Mutating a minibinder against an AraC effector-binding domain

Target, an AraC effector-binding domain-containing protein from Spirochaetaceae (possibly a single domain of it): MEIKERQEELTVSIRTTVSLQKLPDTLTEIYGELMEYLQRREAAMQGPPFVLYHNQDMEALDVEAGFPVGQVLPDEGRVRAGRLPGGRVLSAVHTGPYTTLEKTYQPLMAHIEEKGLAVTPWMYELYLNCPDETPQEELQTEICFPLAGDSPT

Starting binder: MRRRFERYVRRVLREILEEYGDDPEVRRAIAYLLGEPDEDLSPEELARMLSDDEDFEFEGFSEEAMGAFLRLLYVFLLFKRNR

All structures and binding effects here come from computation, not experiment.

1. Problem: How does the starting binder fare with F to W at position 69, L to I at position 70 and R to D at position 81? Solution: Predicted binding is far weaker. Originally, binder F69 rests on target L20 and M58, L70 lies against target E102, and R81 grazes target E113. Tryptophan may be too bulky, or aspartate may repel the glutamate, but the mutant has no reliable modelled placement to show why it loses.

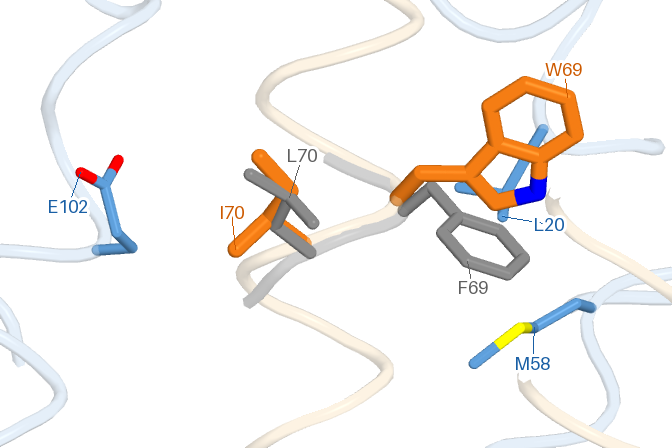
F to W at position 69 and L to I at position 70, with old side chains gray, new ones orange, and target L20, M58 and E102 blue. Throughout, dashed lines are the polar contacts of just the one model drawn; the text follows the consensus of the predictions, so the two can differ.

2. Problem: What if the starting binder takes L to E at position 70 and R to L at position 81? Solution: The pair is predicted to be very damaging. No dependable complex emerges, though an acid replacing binder L70 would plausibly repel target E102. Its effect cannot be separated from the loss of arginine.

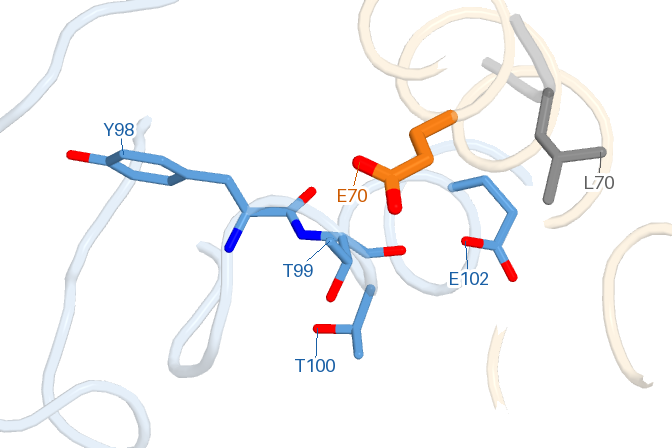
L to E at position 70, overlaid on the earlier pose, with target Y98, T99, T100 and E102.

3. Problem: What follows from F to E at position 5, Y to R at position 32 and R to E at position 71? Solution: This mutant comes out far behind the start in the prediction, with its placement uncertain. Binder R71 had lain along target L101, E102 and Y105 and formed a salt bridge with target E125, so reversing its charge probably creates repulsion. The binder also loses the rings that met target T99 (F5) and target L20, M58 and E59 (Y32).

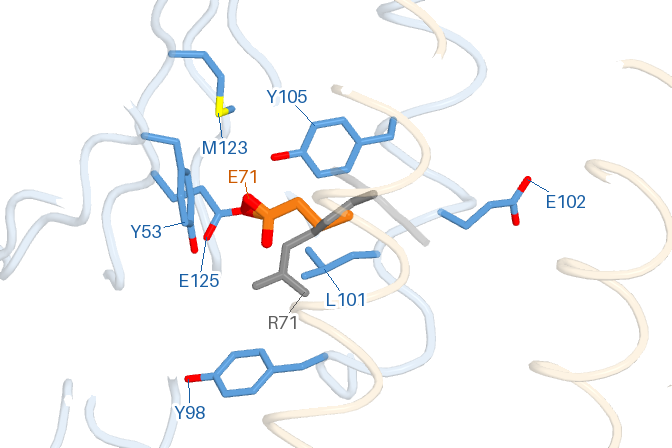
R to E at position 71, among target L101, E102, Y105 and E125.

4. Problem: How does R to E at position 71 fare alongside A to T at position 68 and L to V at position 73? Solution: Computed binding goes down sharply, and the start remains the running best. The model again cannot settle on a complex. Binder A68 and L73 had only marginal contacts, which makes the repeated charge reversal the likeliest cause, although it is not isolated.

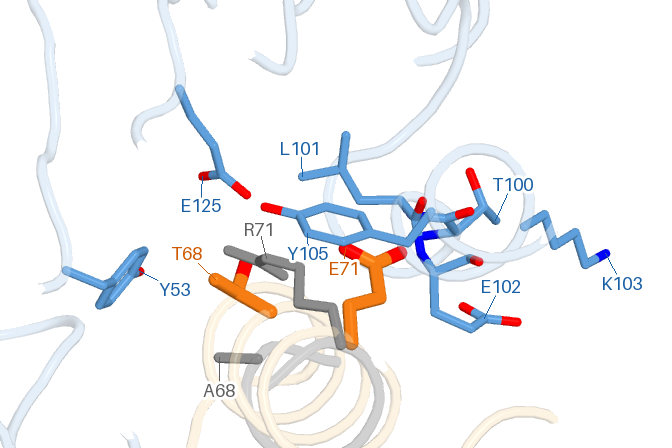
R to E at position 71 and A to T at position 68, overlaid on the earlier pose, with target Y53, E102, Y105 and E125.

5. Problem: What is the effect of V to L at position 12, A to I at position 68 and F to N at position 79? Solution: Predicted binding is stronger, and this mutant becomes the running best. Binder A68 only brushed target L20 and L23, whereas I68 sits against both and reaches target Y53, apparently filling hydrophobic space. Binder N79 exchanges the ring's contacts with target Q56, V119 and P121 for a hydrogen bond to Q56. Binder L12 now skims target E102 and Q106, while binder Y8 leaves target K103. The mutations share the credit.

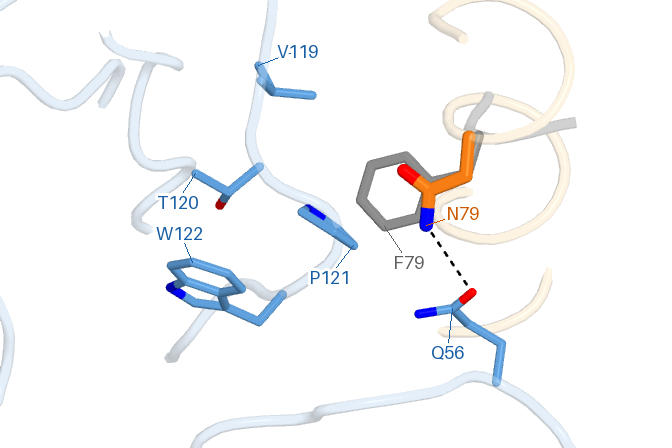
F to N at position 79, beside target Q56, V119 and P121.

6. Problem: How does the new running best respond to L to I at position 77, N to F at position 79 and R to K at position 81? Solution: The set is predicted to be tolerated, with about the same binding, and is not kept. Binder F79 gives up the hydrogen bond but covers target Q56, V119, P121 and F145. Binder K81 preserves the salt bridge that R81 now makes with target E113, and position 77 has no lasting contact either way. Position 79 thus seems to accept either chemistry, hinting that the previous gain arose elsewhere.

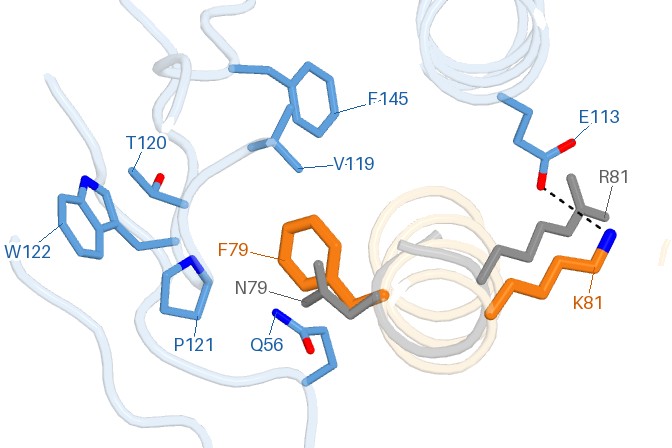
N to F at position 79 and R to K at position 81, with target Q56, E113, V119, P121 and F145.

7. Problem: What happens with P to R at position 37, E to D at position 64 and V to L at position 75? Solution: The mutant is less likely to bind than the running best, by the model. Binder V75 nestles among target Q56, Y105, M123 and F145; the longer leucine loses Y105, suggesting a poorer shape match. Binder D64 still meets target P24, R37 drops a faint contact with target E59, and binder Y32 loses its hydrogen bond to the target Q21 backbone.

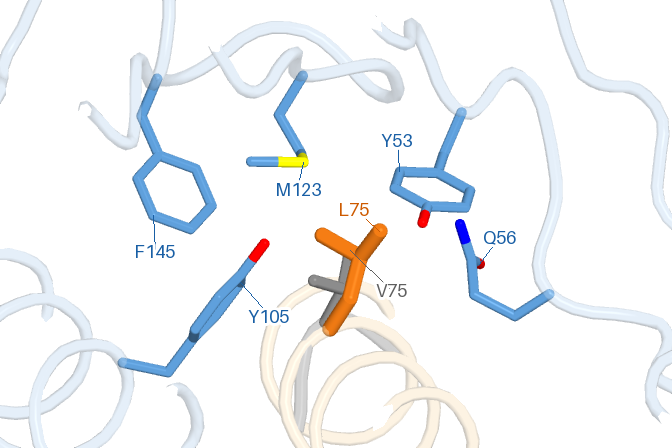
V to L at position 75, among target Q56, Y105, M123 and F145.

8. Problem: What comes of L to E at position 12, A to V at position 65 and F to M at position 69? Solution: Computed binding falls far below the running best. Binder E12 gains a hydrogen bond to target Q106, V65 adds target Q21 to L20 and P24, and M69 retains target L20 and M58. However, binder F61 leaves target L20, I68 leaves target Y53, and Y32 loses its bond to target Q21. Extra bulk at position 65 may wedge the surfaces apart.

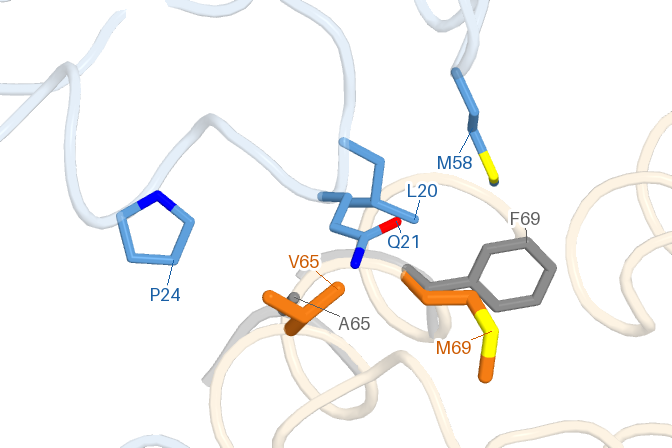
A to V at position 65 and F to M at position 69, with target L20, Q21, P24 and M58.

9. Problem: How do Y to L at position 8 and E to I at position 63 affect the running best? Solution: They are predicted to be severely damaging, leaving no trustworthy bound structure. Binder Y8 had leaned on target E102 and hydrogen-bonded to it, a bond a leucine side chain cannot make. Binder E63 hardly reached target T99, so the tyrosine is the more probable loss.

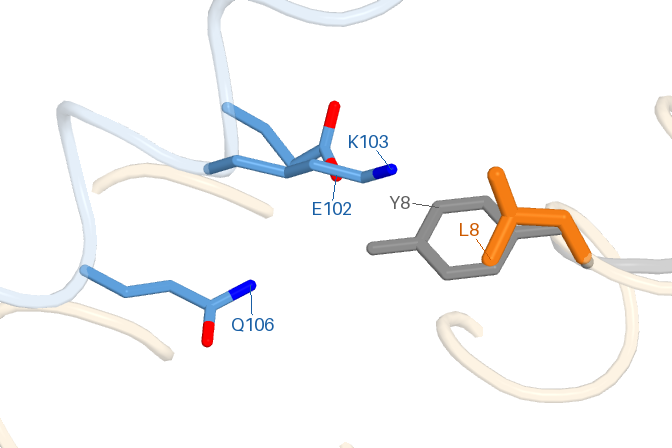
Y to L at position 8, overlaid on the earlier pose, with target E102, K103 and Q106.

10. Problem: What results from F to Y at position 5 and N to Q at position 82? Solution: The mutant comes out ahead in the prediction, and both mutations join the running best. Binder N82 only grazed target L117 and V119, but Q82 hydrogen-bonds to their backbone, presumably because its extra methylene supplies the reach. Binder Y5 rests on target T99 as phenylalanine did. The new bonds are a plausible explanation, though neither mutation is tested alone.

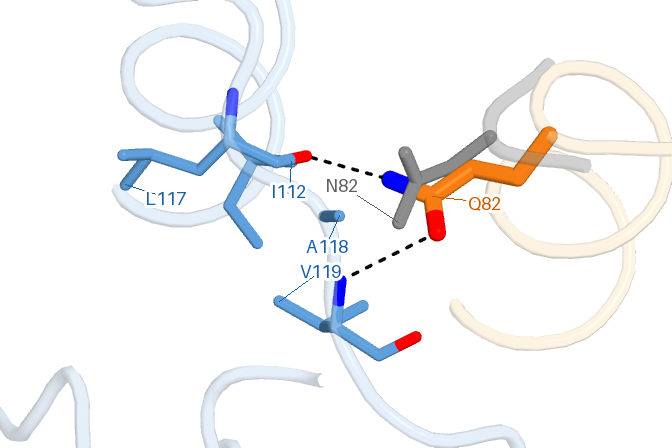
N to Q at position 82, beside target I112, L117, A118 and V119.

11. Problem: What about E to R at position 59, E to D at position 63 and A to L at position 65? Solution: Predicted binding is much weaker than for the running best. Binder positions 59 and 63 stay at the fringe, near target Q21 and T99 respectively. Binder L65 adds target Q21 and Y8 regains target K103, but binder G60 loses its backbone hydrogen bond to target Q21 and I68 parts from target Y53. As with valine, a larger residue at position 65 seems to displace its neighbours.

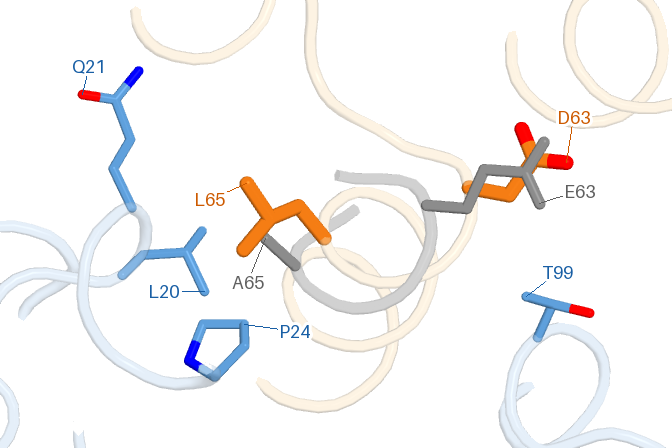
A to L at position 65 and E to D at position 63, with target L20, Q21, P24 and T99.

12. Problem: Where do Y to I at position 32 and F to L at position 76 leave the binder? Solution: Computed binding is essentially level, and the running best stands. Binder I32 keeps target M58 and E59 while giving up target L20 and the bond to the Q21 backbone. Binder L76 meets target Q56 as phenylalanine did. Aliphatic side chains appear adequate at these positions.

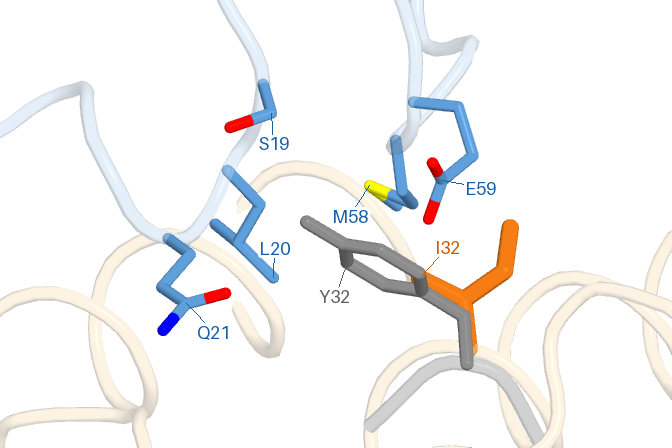
Y to I at position 32, near target L20, Q21, M58 and E59.

13. Problem: What is the outcome of E to H at position 59 with R to Q at position 71? Solution: By the model, this mutant is far less likely to bind than the running best, and its position on the target is unresolved. Binder E59 merely skimmed target Q21, so the likelier cause is that neutral glutamine cannot replace R71's salt bridge to target E125.

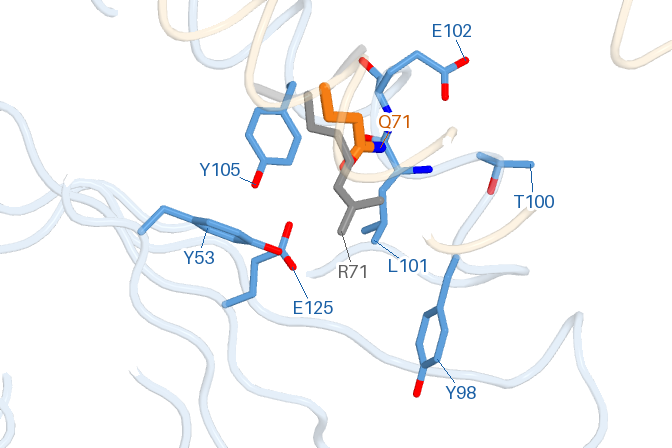
R to Q at position 71, overlaid on the earlier pose, with target L101, E102, Y105 and E125.

14. Problem: How does the running best fare with Y to E at position 32 and F to L at position 61? Solution: Computed binding goes down. Binder E32 loses target L20, Q21 and M58 and brings a negative charge close to target E59. Binder L61 keeps target Q21 but loses L20, and binder G60's backbone hydrogen bond disappears. Since isoleucine was accepted at position 32, repulsion or thinner hydrophobic cover is a better explanation than the missing tyrosine itself.

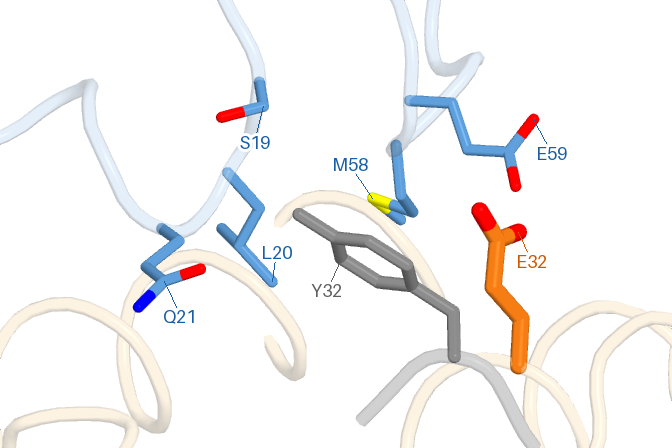
Y to E at position 32, near target L20, Q21, M58 and E59.

15. Problem: What do F to L at position 69 and L to H at position 72 do? Solution: The prediction puts this mutant far behind the running best. Binder L72 had occupied a hydrophobic patch of target Y53, M58 and L61; histidine leaves M58 and hydrogen-bonds to target Q56. Binder L69 keeps target L20 and M58. New contacts appear, including a bond from binder R71 to the target Y98 backbone, but binder A65, I68 and Y74 lose target L20, Y53 and M109 respectively. A polar ring in this patch may shift the whole helix.

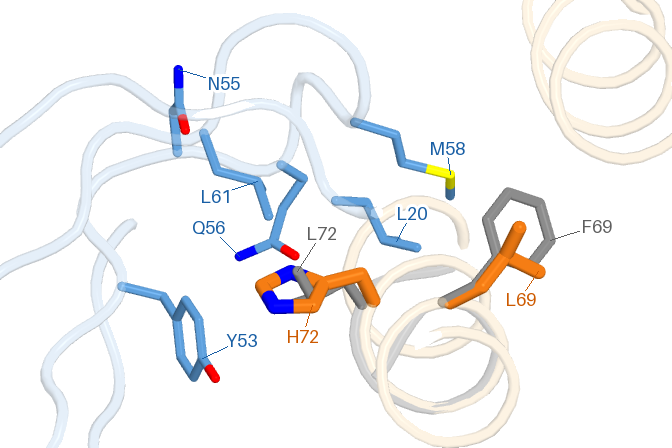
L to H at position 72 and F to L at position 69, with target L20, Y53, Q56, M58 and L61.

16. Problem: How does E to S at position 59 with R to I at position 71 compare with the running best? Solution: Predicted binding is weaker, so neither mutation is kept. Binder I71 holds on to target L101 and Y105 but loses E102 and the E125 salt bridge. Binder S59 has no stable contact, and A65 and I68 lose target P24 and Y53 respectively, although binder L72 gains target Q56. The drop is smaller than in the mutants with glutamate or glutamine at position 71, suggesting that arginine contributes nonpolar contact as well as charge.

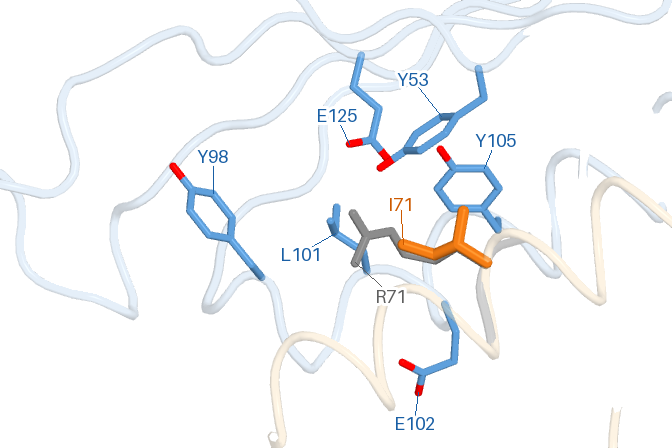
R to I at position 71, among target L101, E102, Y105 and E125.

The best design overall is mutant 10, predicted to bind more strongly than the start and modelled with a confident interface. It carries F to Y at position 5, V to L at position 12, A to I at position 68, F to N at position 79 and N to Q at position 82.

Final binder: MRRRYERYVRRLLREILEEYGDDPEVRRAIAYLLGEPDEDLSPEELARMLSDDEDFEFEGFSEEAMGIFLRLLYVFLLNKRQR

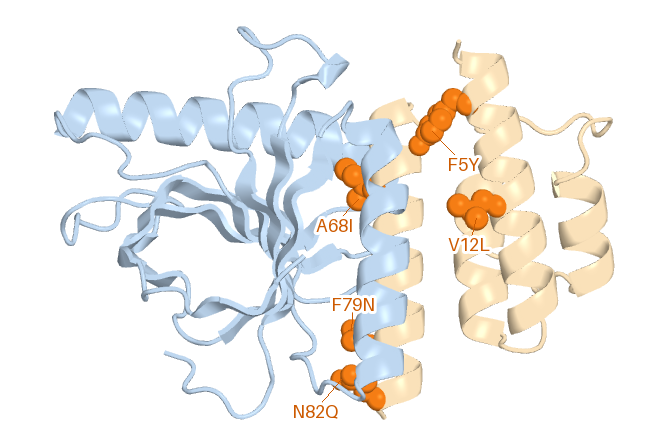
The whole final complex, with the target pale blue, the binder pale orange and side chains that differ from the start as orange spheres.

The predictions favor an interface carried by the binder's fourth helix. Hydrophobic I68, F69 and L72 cover the target surface around L20, Y53 and M58, V75 fits against target Y105 and F145, and Y74 and L78 lie on target M109. Arginine is preferred at position 71, where it pairs with target E125, and small alanine at position 65. Toward the edges, the model favors binder Y8 bonding to target E102, a positive residue at position 81 facing target E113, and Q82 reaching the target backbone. Position 79 appears to accept asparagine or phenylalanine, and positions 32 and 76 aromatic or aliphatic residues.

The predictions disfavor acids at binder positions 32, 70 and 71, extra bulk at 65 or 75, and histidine at 72, although each of these was tested only alongside other mutations. New contacts tend not to improve computed binding when they come at the cost of existing hydrophobic packing, especially that of binder I68 against target Y53.